# Mutating a minibinder against NifB

The target was the bacterial FeMo cofactor biosynthesis protein NifB.

Target sequence: MKVAFATQDLRRVDAHFGWAKNIAIYDVAPSGHVFLKAVEFEGDLKEDGDDDKLAPKIEAIKDCAILYVAAIGGAGAARVVANNIHPIKVNKPENILALLEKLERVLKGTPPPWLRKALAKDQRRTFEFDE

Starting binder sequence: DNEMSEEEMDKFFEKLFDLEDAFMNGESLEKVRRKVKEIMDEISKIVPENSKDYKNFKNFAENMIEISKEFNQ

Modelled complex:
């Protein structure tokens, strides 16, 4: 599954989603993690709730299951959640590698239902209301 | 189609993020569920339960509980 990190230095989750210099994207599996890419953005000091300014960041993470941020505004959070991405806010800068190791441990165990859905990318729906 | 103001949206997401942090730091599941219910009841006074804003908050809160259980160790 893919996981995104809002980061200034590509090492720690230390950025507000709206103003992040970088979004680092990793693929995470029970067997380990792989760095996929870092998407760079110009720092944007305007925070006026314009969805067009968030659109490039949403597009960059649209296939991710999780987004780690140091901060995110409510409009940004709503947009992320609406795209089936779960935002996690860290209260202090966290090492990306430490978070990846934690995720690997969860995936090696019995992952919760939402993580299993993210791994399987199940697009099919069985309509069994009459059961 | 009642929409929540940007200030109200910030307020409620901040409450839920604070609750997520508390849960990850050892707060009991029972207390977290009670606070989620209180927050969702407040939201329901502002927007209908069939609104997209209400549904987004509900989905986030349910996912928060599911995810944070795995990191509560």
């Amino acid at each position: 599954m893919k996981v995104a990190f809002a980061t200034q230095d590509l090492r720690r989750v230390d950025a507000h989603f709206g103003w992040a210099k970088n979004i680092a994207i990793y693929d995470v599996a029970p067997s380990g993690h792989v760095f996929l890419k870092a998407v760079e953005f110009e720092g944007d000091l305007k925070e006026d709730g314009d969805d067009d300014k968030l659109a490039p960041k949403i597009e960059a993470i649209k296939d991710c299951a999780i987004l780690y941020v140091a901060a995110i505004g409510g409009a940004g959070a709503a947009r992320v959640v609406a795209n089936n991405i779960h935002p996690i806010k860290v209260n202090k800068p966290e090492n990306i590698l430490a978070l990846l190791e934690k995720l690997e441990r969860v995936l090696k165990g019995t992952p919760p239902p939402w993580l299993r859905k993210a791994l399987a990318k199940d697009q099919r729906r069985t309509f069994e209301f009459d059961e | 189609d009642n929409e929540m103001s940007e200030e109200e949206m910030d307020k409620f997401f901040e409450k839920l993020f604070d609750l997520e942090d508390a849960f990850m730091n050892g707060e009991s599941l029972e207390k977290v569920r009670r606070k989620v219910k209180e927050i969702m009841d407040e939201i329901s006074k502002i927007v209908p339960e069939n609104s997209k804003d209400y549904k987004n908050f509900k989905n986030f809160a349910e996912n928060m509980i599911e995810i944070s259980k795995e990191f509560n160790q």

All structures and binding outcomes described here were computed, and none was measured.

1. The first design put E20→P and D21→L into helix 1 of the starting binder, and the pair was predicted to be severely damaging. E20 had formed a hydrogen bond with target H86, and D21 with target N91. Neither new side chain could make such a bond, and proline also tends to break helices. The mutant could not be placed reliably on NifB, and the blame could not be divided between the mutations. The starting binder remained the template, meaning the best design so far and the basis for the next.

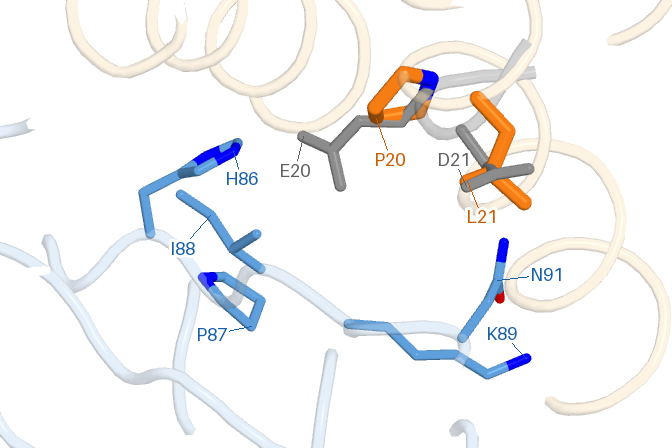
E20→P and D21→L overlaid on the template's pose near target H86 and N91, with old side chains in gray, new ones in orange and target residues in blue. Dashes in these pictures mark polar contacts in a single prediction; only those that persist from model to model count as bonds in the text.

2. E70→F, in helix 3, was predicted to be tolerated, with no real gain. The glutamate had rested against target V106 and P112. The ring kept those neighbors and also reached target L107, T110, P111 and L115, while binder E66 lost its hydrogen bond to the backbone of target W114. Covering more of this largely nonpolar patch was not enough to displace the template.

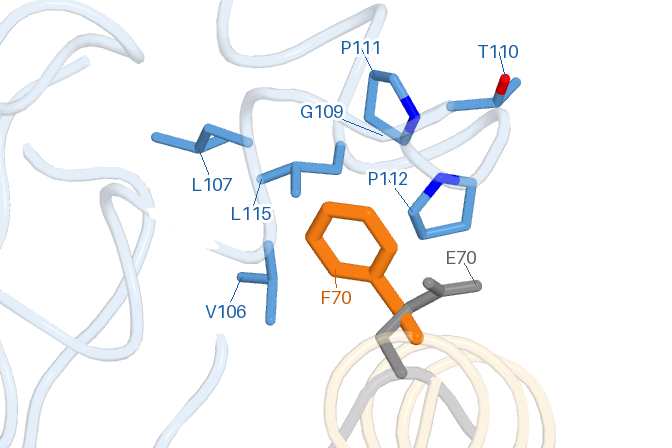
E70→F beside target V106, L107, T110, P111, P112 and L115.

3. Combining E66→D with E70→Q left predicted binding essentially unchanged. The shorter D66 lay against target P113 and W114 without the backbone hydrogen bond, and Q70 touched target V106 and P112 just as the glutamate had. Apparently neither that bond nor the negative charge at position 70 was essential. The mutations were not kept.

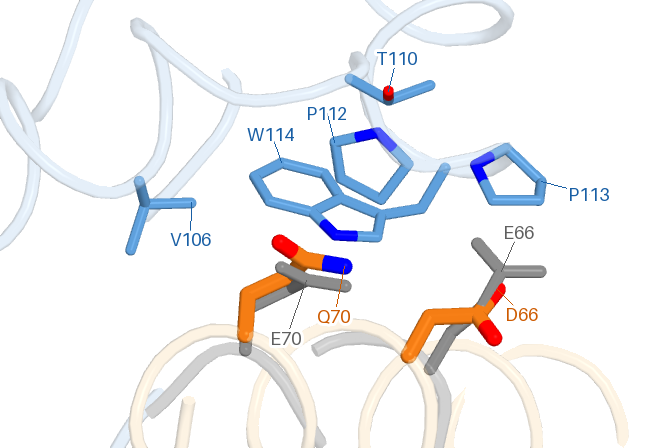
E66→D and E70→Q with target V106, P112, P113 and W114.

4. E66→Q was neither favored nor disfavored by the calculation. The neutral amide leaned on target W114, giving up the bond to its backbone and the contact with target P113. Over in helix 1, binder E14 gained a salt bridge to target K89. These changes may have offset each other or simply mattered little, and the template stayed as it was.

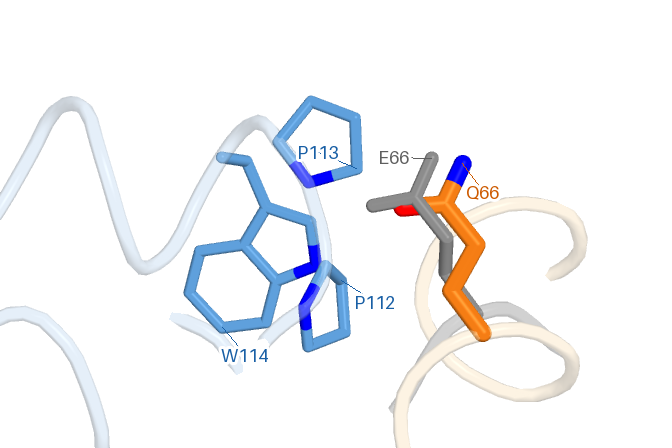
E66→Q next to target P112, P113 and W114.

5. The design carrying F17→H in helix 1 was expected to be a far weaker binder. F17 had nestled among target I72, A77, P87 and K89, whose side chains all offer nonpolar carbon, including the long stem of the lysine. With histidine, no dependable binding arrangement emerged. A smaller, more polar ring was probably a poor match for this greasy surface.

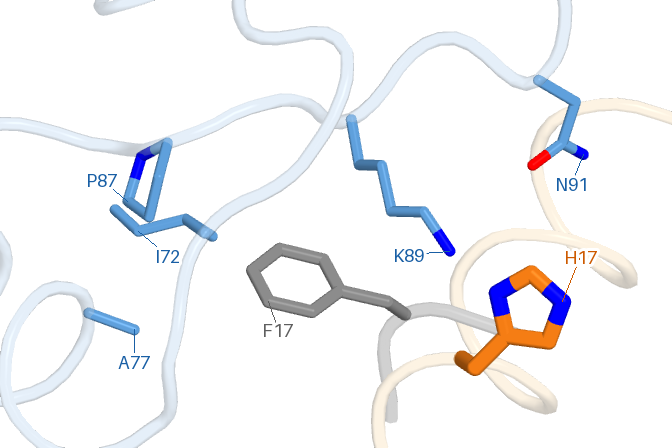
F17→H superimposed on the template's pose among target I72, A77, P87 and K89.

6. At the same position, F17→M was predicted to diminish binding. Methionine still reached target I72, P87 and K89, but not A77. Among several shifts elsewhere, binder D18 gained a salt bridge to target K89 and binder I67 lost touch with target H86. The setback was milder than with histidine, suggesting that a flexible hydrophobic chain could do part of the phenyl ring's job.

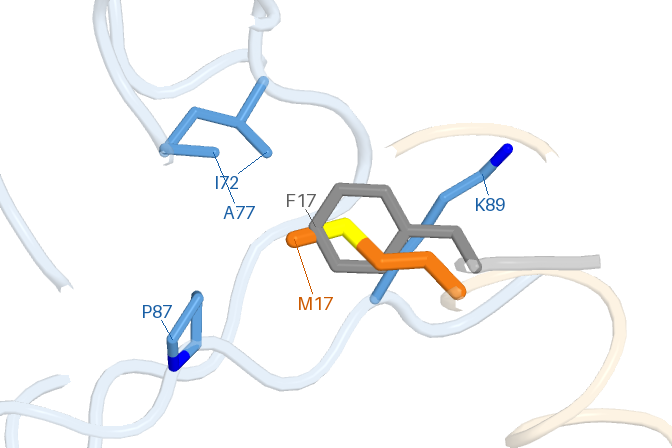
F17→M surrounded by target I72, A77, P87 and K89.

7. E66→N was predicted to be neutral and was not carried forward. Asparagine touched target P112, replacing the glutamate's contact with target P113 and its hydrogen bond to the W114 backbone. As with aspartate and glutamine, losing that bond came at no evident cost.

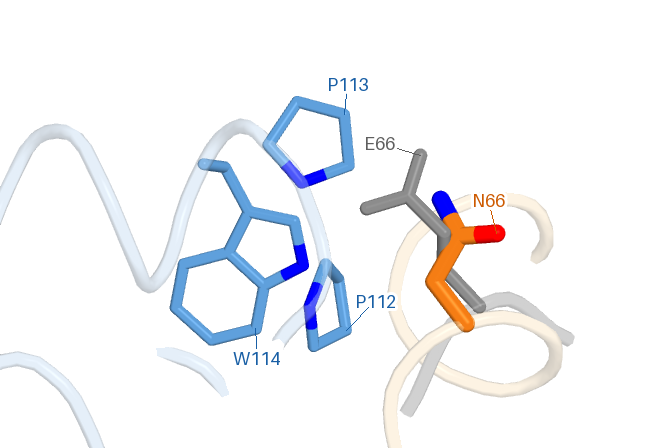
E66→N alongside target P112, P113 and W114.

8. D18→E lengthened a helix 1 side chain by a single carbon, and the calculation strongly disfavored it. D18 had only grazed target K89, and glutamate preserved its charge, yet the mutant had no trustworthy placement on the target. The contacts did not explain so large an effect.

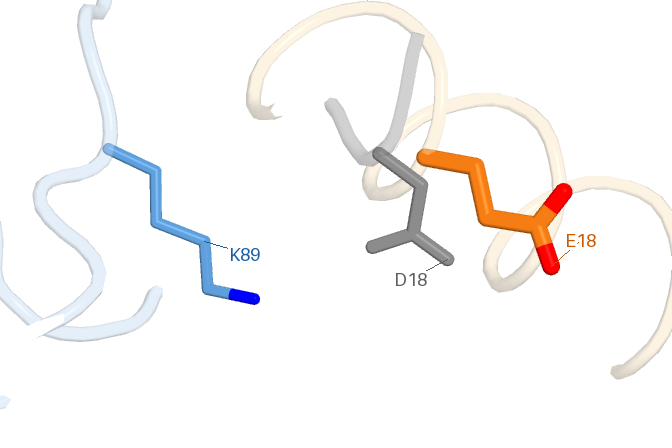
D18→E laid over the template's pose near target K89.

9. Together, F17→A and E20→I were predicted to diminish binding sharply. Alanine removed the ring that had sat among target I72, A77, P87 and K89, while isoleucine could not reproduce the hydrogen bond to target H86. How this design would dock was left uncertain. The earlier mutations at position 17 made the missing ring a likely cause, although E20→I was never tested alone.

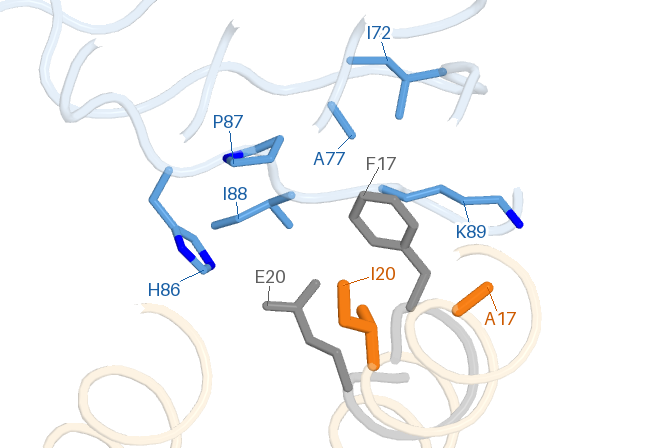
F17→A and E20→I overlaid on the template's pose, with target I72, A77, H86, P87 and K89.

10. M64→I and E66→M, both in helix 3, were predicted to be tolerated but brought no advantage. Position 64 only brushed target H86 with either side chain. M66 lay against target W114 without the glutamate's hydrogen bond, and binder D21 fitted less closely against target N91. Neither position seemed to offer a pocket for the new hydrophobic side chains, and the template was retained.

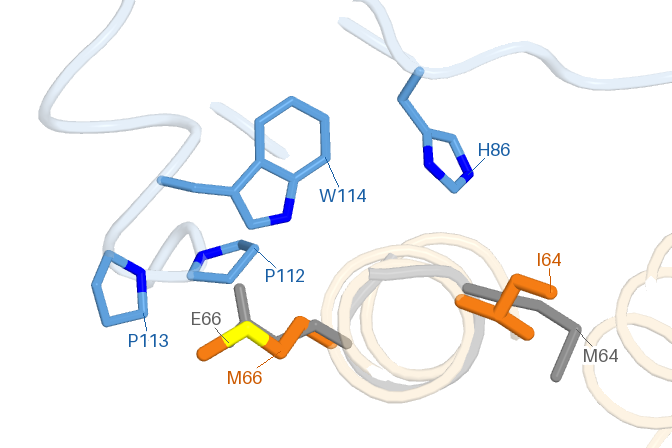
M64→I and E66→M near target H86, P112, P113 and W114.

11. F17→Y added just a hydroxyl group, and was predicted to be highly damaging. Tyrosine held on to target I72 and K89 but lost A77 and P87. Binder E20 also lost its hydrogen bond to target H86, while binder E6 came to touch target A75. The site plausibly had no room or partner for a polar tip, forcing helix 1 to shift. Phenylalanine stayed.

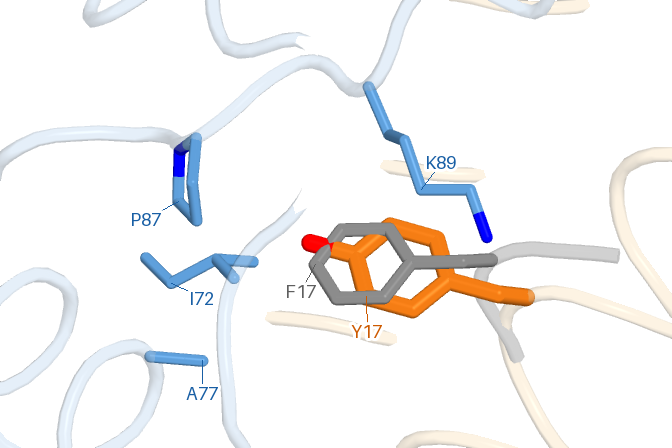
F17→Y with target I72, A77, P87 and K89.

12. Pairing D10→P in helix 1 with E66→Y in helix 3 gave what was expected to be a much weaker binder. P10 touched target G74 and A75 but lacked the aspartate's hydrogen bond to the G74 backbone, and Y66 settled against target V106 and P112. Contacts changed along helix 1, with binder F17 losing target P87 and K89. Given the tolerance of position 66, proline was the likelier culprit, though this design did not isolate it.

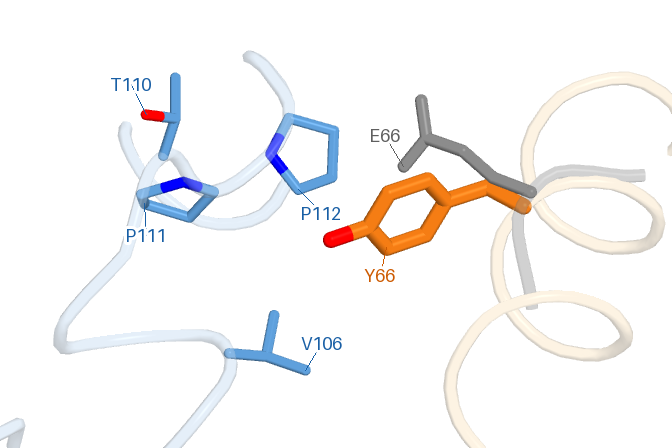
E66→Y near target V106, T110, P111 and P112, with the old binder laid onto the new pose.

13. N63→R, in helix 3, was predicted to boost binding. Asparagine had scarcely reached target H86, whereas arginine lay against both H86 and W114. Its long chain and flat, positively charged end suit aromatic neighbors, which may explain the gain. Binder N56 also picked up hydrogen bonds to the backbone of target A78 and A82. This design became the template.

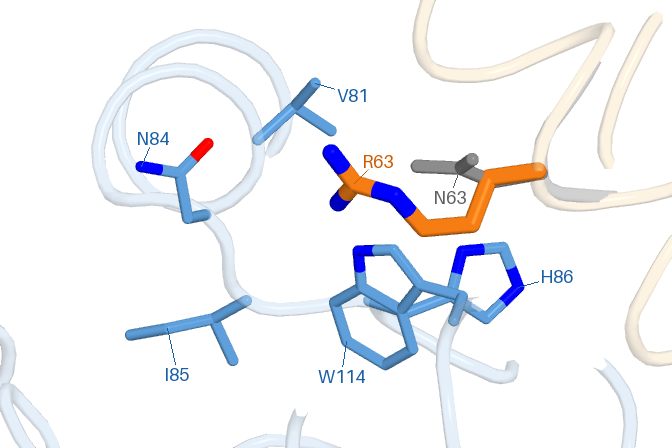
N63→R beside target V81, N84, H86 and W114.

14. N56→I and E70→K, both in helix 3, were jointly favored by the calculation. I56 traded the asparagine's backbone hydrogen bonds for nonpolar contact with target A78 and V81. K70 stayed against target V106 and P112 and added a hydrogen bond to the T110 backbone, which a lysine can donate and a charged glutamate cannot. Binder R63 also gained a hydrogen bond to target N84, and binder E66 switched its bond from the backbone of target W114 to the side chain. Either mutation could have driven the improvement, and both entered the template.

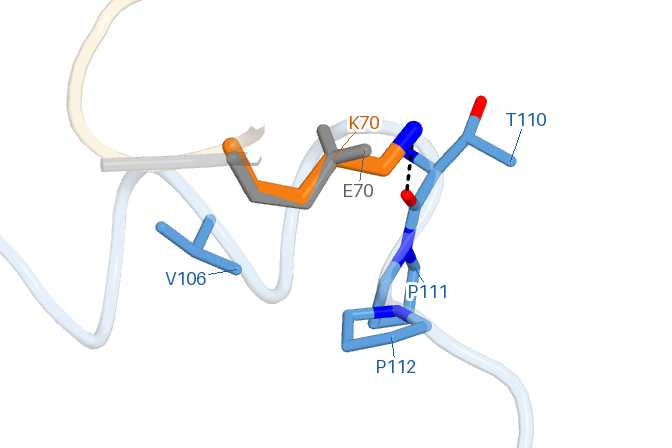
E70→K with target V106, T110, P111 and P112.

15. On this new template, E66→L made no appreciable difference to predicted binding. Leucine touched target P112 instead of bonding to target W114, while binder E20 and M24 gained contact with target I88. Position 66 again appeared indifferent to polarity, and the glutamate was left in place.

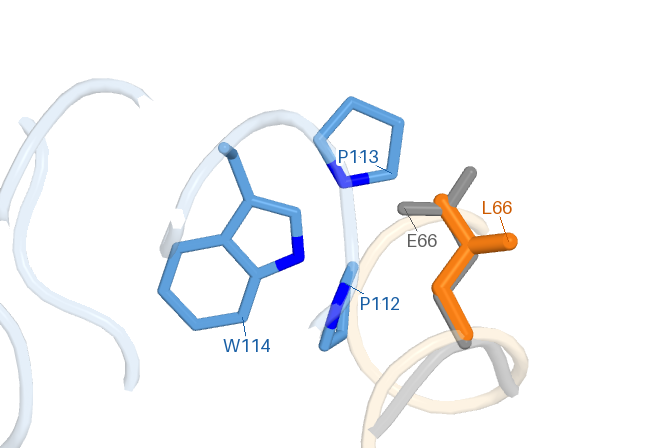
E66→L next to target P112, P113 and W114.

16. F71→L, near the end of helix 3, was predicted to be advantageous. The ring had contacted target K102, L103 and V106, and leucine kept only K102 and V106. Binder F13 also lost target V81, and a salt bridge between binder E14 and target K89 disappeared. These losses did not explain the gain, though the smaller side chain may have fitted more comfortably against the target helix. L71 joined the template.

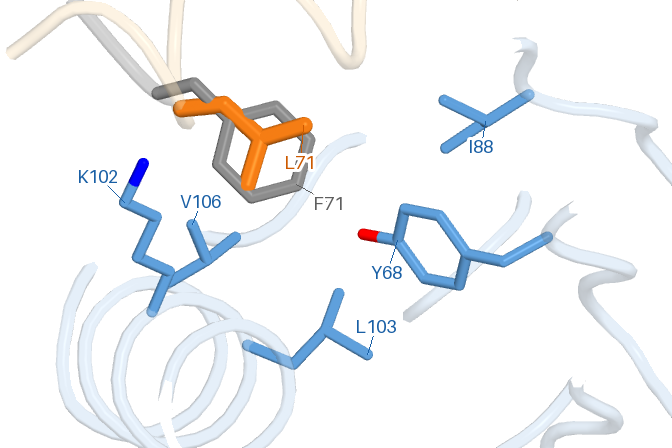
F71→L among target Y68, I88, K102, L103 and V106.

17. The same exchange in helix 1, F13→L, was heavily disfavored by the calculation. F13 had spread across target G74, A77 and A78, small residues that leave a shallow surface on their helix. Leucine no longer reached A78, and binder N59 lost contact with target V81. A broad, flat ring probably covered this surface better than a branched chain could, and F13 was retained.

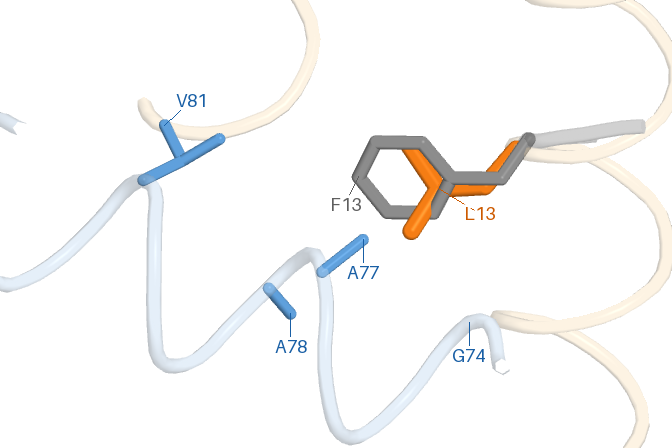
F13→L facing target G74, A77, A78 and V81.

18. R63→N restored the original residue and was predicted to diminish binding. Here asparagine did touch target H86 and W114, with a backbone hydrogen bond to the latter, but the arginine's bond to target N84 was gone. Binder N59 also lost target V81, and binder E66 lost its bond to target W114. The reversal indicated that arginine still contributed after the later mutations, so it stayed.

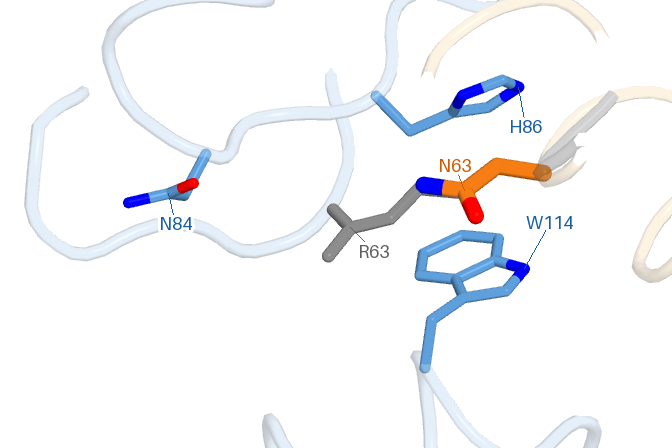
R63→N with target N84, H86 and W114.

19. D21→E, in helix 1, was predicted to be tolerated without improving on the template. The longer acid remained against target N91 but no longer formed a hydrogen bond with it. That bond therefore looked dispensable, at least while an acidic side chain maintained the contact.

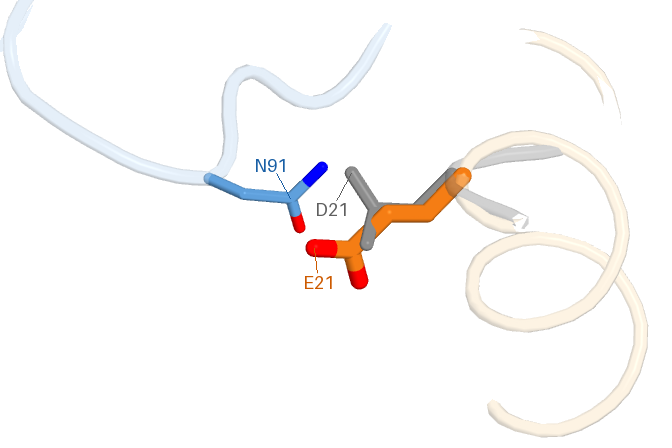
D21→E beside target N91.

The best binder overall was design 16, which carried N56→I, N63→R, E70→K and F71→L. It was expected to be a far stronger binder than the starting sequence, and its interface was modelled with confidence.

Final binder sequence: DNEMSEEEMDKFFEKLFDLEDAFMNGESLEKVRRKVKEIMDEISKIVPENSKDYKIFKNFAERMIEISKKLNQ

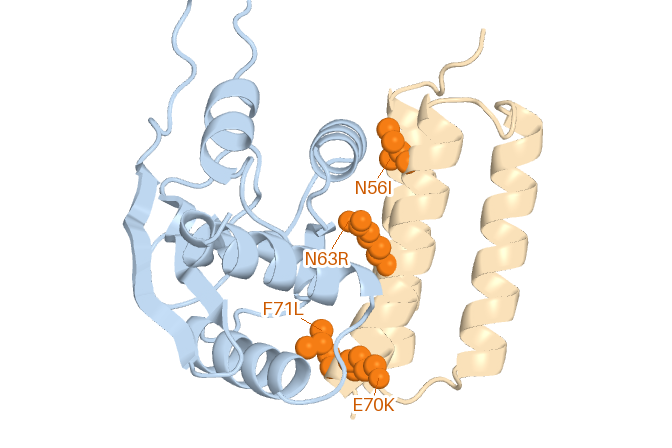
The whole final complex, with NifB in pale blue, the binder in pale orange and the side chains that differ from the start as orange spheres.

On binder helix 1, the predictions favored keeping phenylalanine at position 13, over target G74, A77 and A78, and at position 17, against target I72, P87 and K89. Every replacement tried at either site was predicted to be damaging, even the closely related tyrosine at 17. Around these rings, binder M9 covered target G74 and A78, while binder D10 and D21 formed hydrogen bonds with the target's G74 backbone and N91, respectively.

All the retained mutations lay in helix 3, where the unmutated F60 rested on target V81, H86 and P87. The calculation favored arginine at 63, long enough to engage target N84, H86 and W114, and leucine over phenylalanine at 71, against target K102 and V106. It also favored, as a pair, a hydrophobic isoleucine at 56 beside target A78 and V81 and a lysine at 70 bonding to the backbone of target T110. Position 66 accepted acidic, amide and nonpolar side chains alike.

The predictions argued against trimming the helix 1 phenylalanines or making position 17 more polar, and against lengthening binder D18, for reasons that remained unclear. They also suggested avoiding proline in helix 1, although it was only ever tried alongside another mutation. Extra contacts alone did not ensure better predicted binding, which seemed to depend more on matching each side chain's shape and chemistry to its patch of NifB.